# Side-chain substitutions in a minibinder against a Myxococcia protein

The target is a farnesoic acid O-methyl transferase domain-containing protein from Myxococcia.

Target sequence: MSRIARTCTSLLLAGALAGCMEGKDPKLKEPISENFDSGRLNLEMWRPTLDVYEVRDGALFVEGAKNHPMWLKRRIPCNVKIDFVAWSDSPEGDIKVEVFGDGKSSADEEGGYVGTGYVLIFGGWRNTVNTIARRDEHEGRMIEENETRVEKGRRYRWSIRARDGAIDWYLDGRLFLHVEDQDPLCGPGNEHFAFSNWGTPVHFDDLSIVPL

Starting binder sequence: SNEARIAELEAQLAELQQQDQQMKEEIRALQKASGNGGFDYTPEEMAARRARSKVLNQIMDVQYEIRDLRRQ

In silico complex, binder last:
């Protein structure tokens, strides 16, 4: 069965009527750089799914998102490099992003959630699980590494390099986890990046997204 | 007492784990019925997996409370 894609009408008009009635976010045309230095969250670029994301001291801050992601409002290509700095104020983890999700999904009020893209978790479950999961972070873990711990206050430079179904996840310049997916999540319906977490106070900064 | 509370939590945990096992079996049946090789979730499978994630969060909370009480 083919994926059902919702696409905007292809006809463009200059001016205010270029929008799509279906609400499709624009393609990433140029590399993105987001440093959060304006002092407030730019809702032209970001779609938080819960009001727990704020700019604090020039970085994005979140505590207790409980799988309510903050989606980037740009559609990223399948071959892409995503870089950012992240840190937690807690020894219990938990730093999380999604890559190639649908740009809109979030946990329900009762906390039920299944990711729509690849879920990358550093220090999940009180700092006991590191994983790249395909959608379901419980049953869809493609790889686990359970020795490395998020260190409280330590800034980590993440680099996520996605190429034709392979994901290389680097921490501080060193390859941390690698997966290959024979049926890659990217393209229509799977075009969005998100910041997220579960419960700990986490920061993100210096985001760069570059097509490869 | 902590011992009495732990015993209550362990009984609750056993019930949740039984529920989780049943939900896992239902999800596997939905995957088999879908015929799409397990790569895309049908709306029914998605709903079942979201429901299971709630139970797994409850299991996690109970497990943490037991561990925290044992540390006291």
């Amino acid at each position: 069965m083919s994926r059902i894609a919702r696409t905007c009408t292809s006809l463009l008009l200059a001016g205010a009527l270029a929008g799509c009635m279906e609400g499709k976010d624009p393609k990433l045309k140029e590399p993105i750089s987001e440093n959060f230095d304006s002092g407030r969250l730019n809702l032209e670029m970001w779609r938080p799914t819960l009001d727990v994301y704020e700019v604090r001291d020039g970085a994005l801050f979140v505590e207790g998102a409980k799988n309510h992601p903050m989606w980037l409002k740009r559609r990223i290509p399948c071959n892409v490099k995503i870089d950012f700095v992240a840190w937690s104020d807690s020894p219990e983890g938990d730093i999380k992003v999604e890559v190639f999700g649908d740009g809109k999904s979030s946990a329900d009020e009762e906390g039920g959630y299944v990711g729509t893209g690849y879920v990358l978790i550093f220090g999940g479950w009180r700092n006991t699980v590191n994983t790249i999961a395909r959608r379901d972070e419980h049953e869809g873990r493609m790889i686990e590494e359970n020795e490395t711990r998020v260190e409280k206050g330590r800034r980590y430079r993440w680099s996520i390099r996605a190429r034709d179904g392979a994901i290389d996840w680097y921490l501080d310049g060193r390859l941390f986890l690698h997966v290959e997916d024979q049926d890659p999540l990217c393209g229509p319906g799977n075009e969005h990046f998100a910041f997220s977490n579960w419960g700990t106070p986490v920061h993100f900064d210096d985001l760069s997204i570059v097509p490869l | 007492s902590n011992e009495a509370r732990i015993a209550e939590l362990e009984a609750q945990l056993a019930e949740l784990q039984q529920q989780d096992q049943q939900m896992k079996e239902e999800i596997r049946a939905l995957q088999k019925a879908s015929g799409n090789g397990g790569f895309d979730y049908t709306p029914e499978e998605m709903a079942a997996r979201r429901a299971r994630s709630k139970v797994l969060n409850q299991i996690m909370d109970v497990q943490y409370e037991i561990r925290d009480l044992r540390r006291q």

All structures described here, and every gain, loss or neutral result, are computed rather than measured.

1. F39N with Y64H is predicted to destabilize the complex greatly. In the binder's loop, F39 packs against target R134 and D183, while Y64 in helix 2 rests on target R126. Smaller, more polar side chains may cover these surfaces poorly, but the variant cannot be placed reliably, so its contacts offer no explanation.

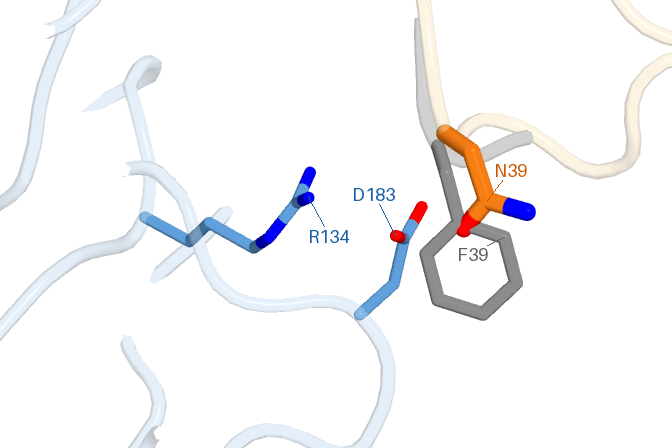
F39N near target R134 and D183, with the variant laid onto the parent's pose (old side chain gray, new orange, target residues blue). Dashes in these pictures mark polar contacts in a single prediction; the text counts only contacts that most of the models share.

2. The variant F39H, Y41F, Y64V is inferior by the score. In the loop, H39 hydrogen-bonds to target D183 but gives up both packing and a backbone hydrogen bond at R134, while F41 still lies against target V114 and R135. V64 keeps touching target R126, although binder D68 loses its salt bridge there and M60 leaves target W198. Reduced packing is a plausible cause.

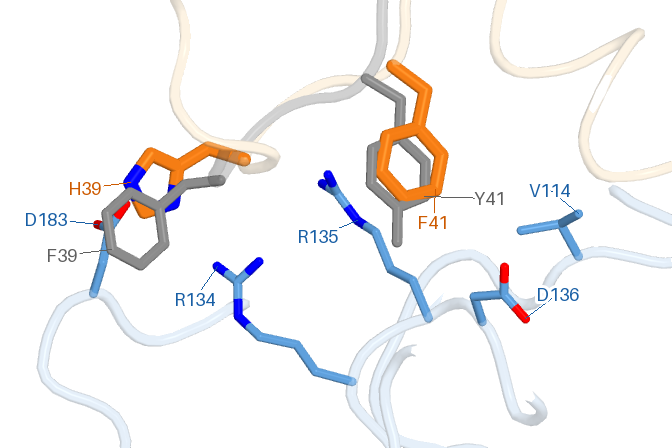
F39H and Y41F with target V114, R134, R135, D136 and D183.

3. Combining R49F, R50H and Y64M in helix 2 gives a far inferior score. Binder R49 normally pairs with target D136, and R50 hydrogen-bonds to the backbone of target S106 and G112. The replacements lack arginine's reach and dependable charge, and M64 removes the ring beside target R126. With no trustworthy pose, the cause remains uncertain.

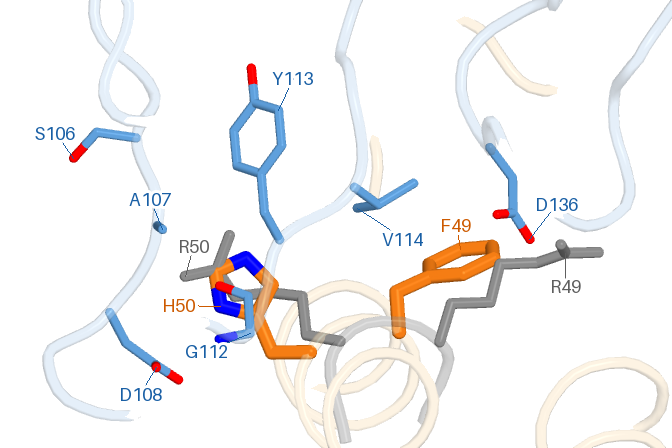
R50H and R49F near target S106, G112, V114 and D136.

4. R49E, R50L and R52Q together are predicted to destabilize the complex severely. They remove three positive charges from helix 2, including the partners of target D136 and E139. E49 would also put an acid beside D136. Repulsion is a reasonable inference, although the binder's position is too uncertain to confirm it.

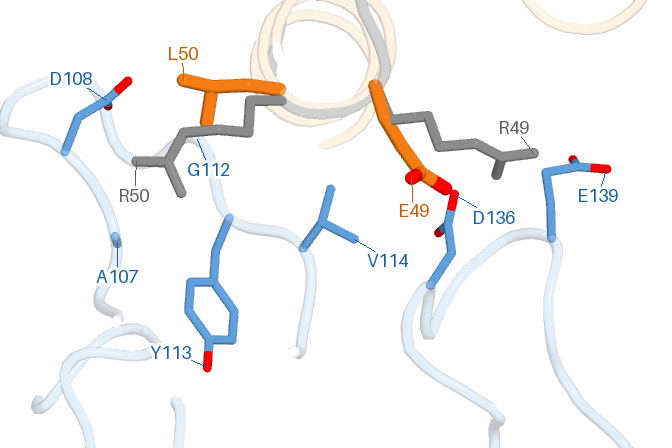
R49E and R50L near target G112, V114, D136 and E139, with the variant laid onto the parent's pose.

5. By the score, the helix 2 pair K54R and D68S is inferior. R54 retains the lysine's salt bridges to target D108 and E110. S68 makes no lasting contact where aspartate paired with target R126, and binder D61 takes over that pairing. The exchange may be unfavorable, or arginine may be too bulky at position 54; this variant cannot separate the two.

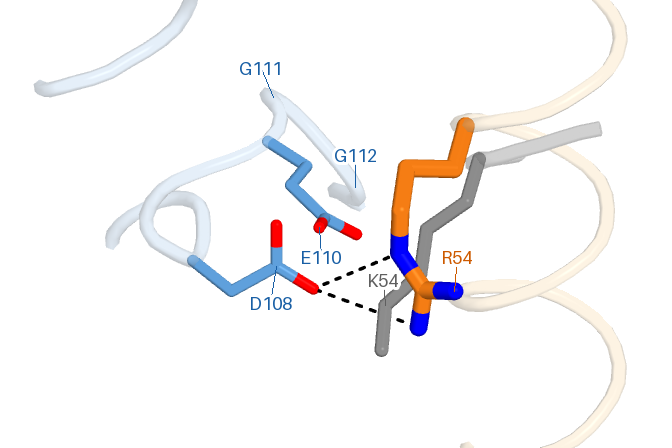
K54R with target D108, E110, G111 and G112.

6. Destabilization is predicted for F39W, R49H and K54T. In the loop, W39 packs on target R134 but no longer on D183, and neighboring Y41 loses target R135. In helix 2, H49 replaces the salt bridge to target D136 with a hydrogen bond. T54 trades its salt bridges for packing on target E110 and a hydrogen bond to the G112 backbone. Any of these changes could contribute.

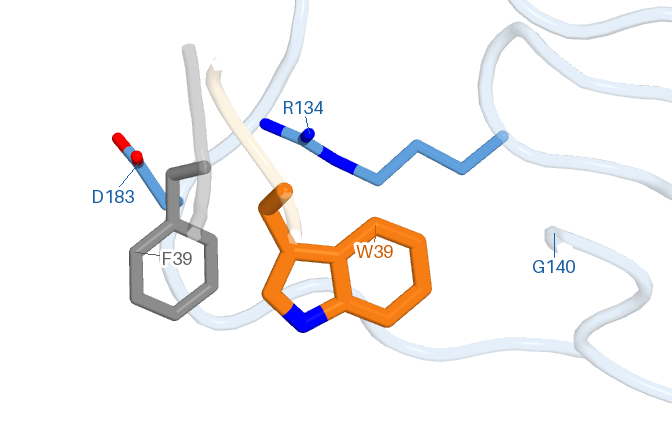
F39W with target R134, G140 and D183.

7. The variant carrying S53Y and Y64I in helix 2 is far inferior by the score. Binder S53 hydrogen-bonds to the backbone of target Y113, a close approach that probably leaves little room for tyrosine. I64 also removes the ring that rests on target R126. No dependable pose emerges, so crowding remains a hypothesis.

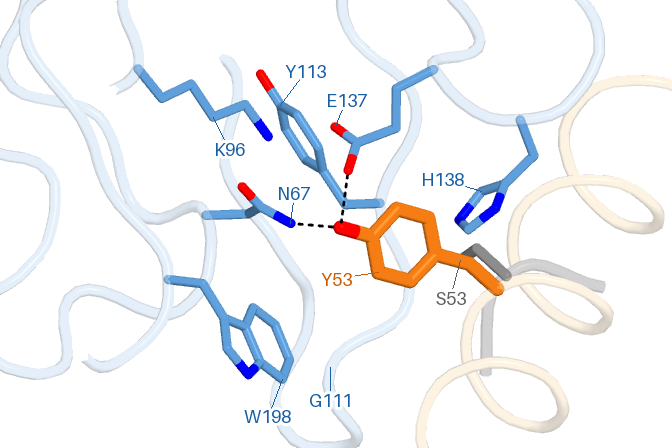
S53Y near target G111, Y113, H138 and W198.

8. R52H, K54A and D61E, all in helix 2, are predicted to stabilize the complex. H52 keeps the packing on target E139 without the salt bridge, and A54 lies against target E110, giving up lysine's bridges to D108 and E110. E61, one methylene longer than the unengaged aspartate, forms a salt bridge with target K66. The added reach may help, and alanine favors helices, but no single substitution can be credited. This variant becomes the parent sequence.

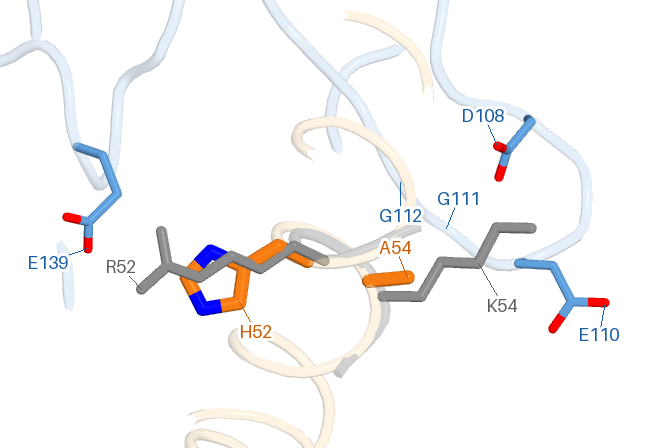
K54A and R52H with target D108, E110, G112 and E139.

9. G38S with L56Q leaves the score essentially unchanged. In the loop, G38 only grazes target R134, and serine makes no persistent contact. In helix 2, Q56 packs against target H138 as leucine did, suggesting that this contact tolerates a polar side chain. The parent sequence is retained.

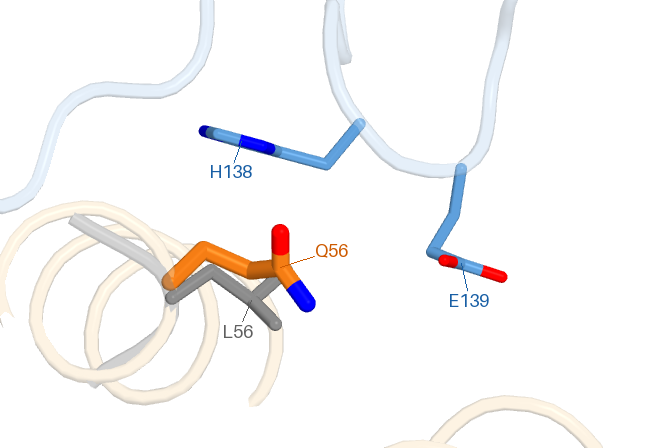
L56Q with target H138 and E139.

10. The helix 2 substitutions N57S and E61Q are about neutral by the score. N57 hydrogen-bonds to target H138 and the G111 backbone and packs on W198, whereas S57 merely rests on G111. Uncharged Q61 loses the salt bridge to target K66, and binder D68 loses its own to target R126. New contacts from binder K24, R28 and R49 to target E139 may compensate. Neither substitution is kept.

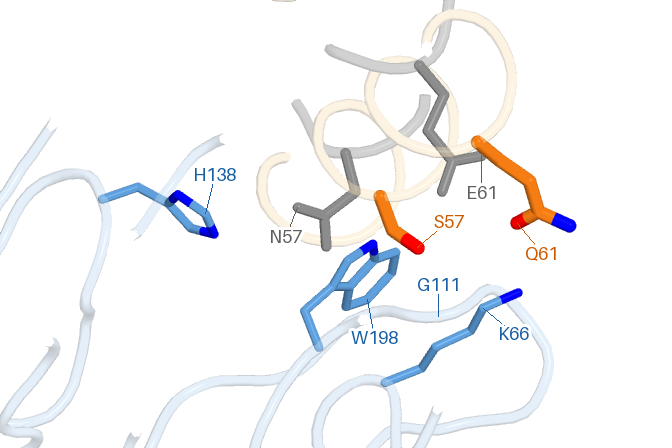
N57S and E61Q with target K66, G111, H138 and W198.

11. An inferior score follows M46I, R50L and M60L in helix 2. I46 scarcely reaches target V114, on which methionine packed, and L50 moves from target D108 to Y113 and V114. L60 keeps target W198 but exchanges W125 for R126, while binder D68 again loses its salt bridge. Long, flexible methionines may fit these nonpolar surfaces better than branched side chains do.

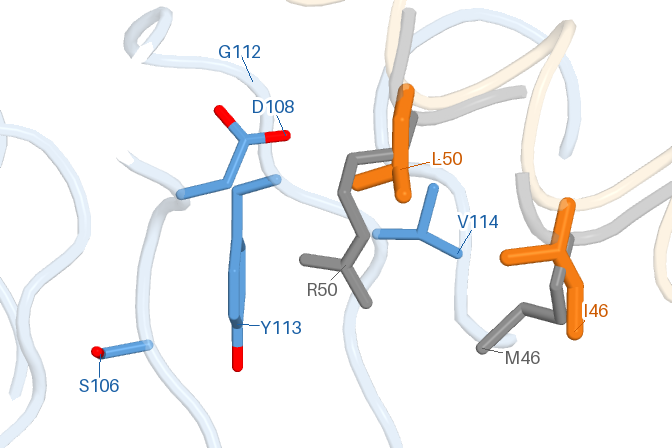
R50L and M46I with target D108, Y113 and V114.

12. L56Q, N57R and Y64V in helix 2 have little net effect on predicted stability. Q56 still touches target H138. R57 gives up asparagine's hydrogen bonds but stays on target W198 and gains a salt bridge to E137. V64 packs on target R126 without tyrosine's hydrogen bond to its backbone, and the bridge from binder D68 disappears. Gains and losses appear to balance, so the ring at position 64 is dispensable in this setting. The parent sequence stands.

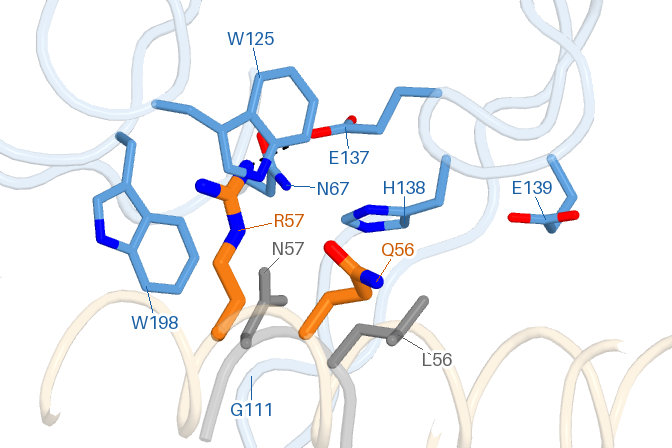
N57R and L56Q with target G111, E137, H138 and W198.

13. The helix 2 pair L56A and R67Q is superior by the score. Binder R67 placed a positive charge near target R126, and neutral Q67 forms a hydrogen bond there instead. A56 still packs on target H138, while binder K24 in helix 1 gains a salt bridge to target E139 and S53 packs on target Y113. Relief of repulsion and a closer fit may both contribute. This variant is the new parent sequence.

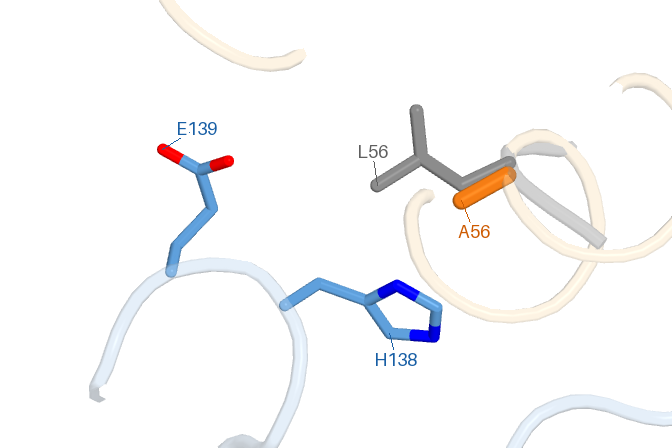
L56A with target H138 and E139.

14. With G38E, R50L and R71E, the score stays about level. E38 in the loop finds no stable partner. In helix 2, L50 exchanges a salt bridge to target D108 for packing on Y113 and V114. E71 loses both the attraction to target E92 and the like-charge approach to R126. These trades may cancel, and they suggest that R50L alone does not explain the losses in variants 4 and 11. The parent sequence is unchanged.

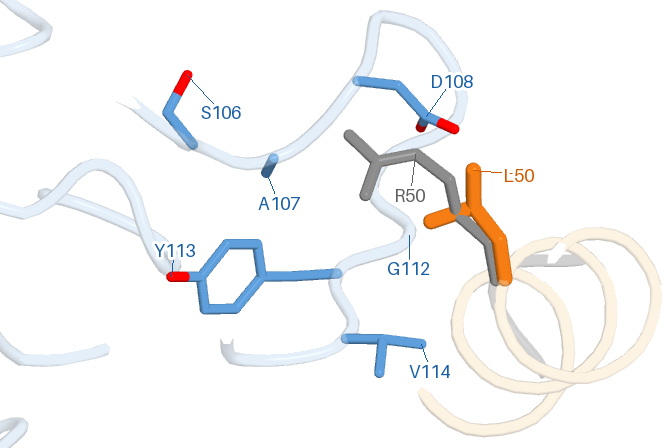
R50L with target D108, G112, Y113 and V114.

15. Y41D with A56I is predicted to destabilize the complex. In the loop, D41 forms a salt bridge to target R135 but sacrifices the ring's packing on V114 and R135. In helix 2, I56 still contacts target H138, yet binder K24, E61 and R71 lose their links to target E139, W198 and E92, respectively. The new ion pair apparently cannot repay these losses, and the substitutions are discarded.

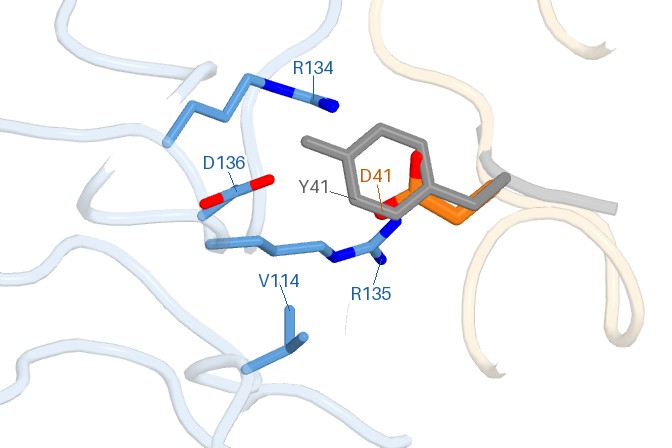
Y41D with target V114, R134, R135 and D136.

The best design overall is variant 13, which carries R52H, K54A, L56A, D61E and R67Q. It is far superior to the starting sequence by the score, and its interface is predicted with confidence.

Final binder sequence: SNEARIAELEAQLAELQQQDQQMKEEIRALQKASGNGGFDYTPEEMAARRAHSAVANQIMEVQYEIQDLRRQ

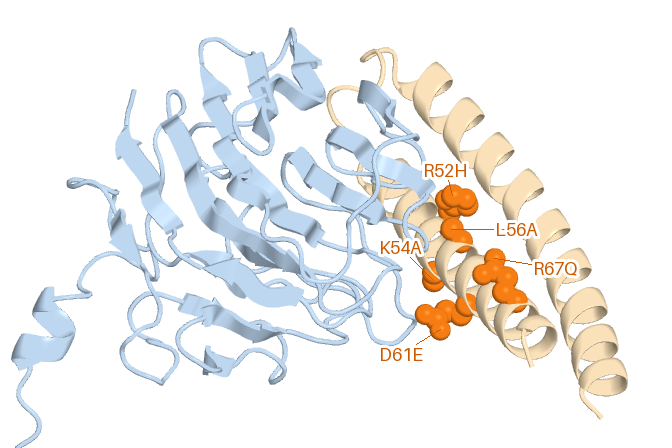
The final complex, with the target pale blue, the binder pale orange and the side chains that differ from the start as orange spheres.

The predictions favor a binder that meets this target with its loop and helix 2, although every preference is inferred from combined substitutions. Aromatic F39 and Y41 cover target D183, R135 and V114, and the F39 backbone hydrogen-bonds to R134. Methionine suits position 46, against target V114, and position 60, against W125 and W198. Binder R49 supplies a positive partner for target D136, as K24 does for E139. Small residues fit at positions 53, 54 and 56, beside target Y113, E110 and H138. Near target R126, the favored arrangement is packing from Y64, a neutral hydrogen-bonding Q67 and an acidic D68.

Binder positions 38, 50, 57 and 71 appear more tolerant, and E61 need not keep its charge: in the final model it hydrogen-bonds to target W198. The predictions argue against bulk at position 53, loss of the positive charge at 49, a positive charge at 67, and trading the loop's aromatic packing for polar contacts.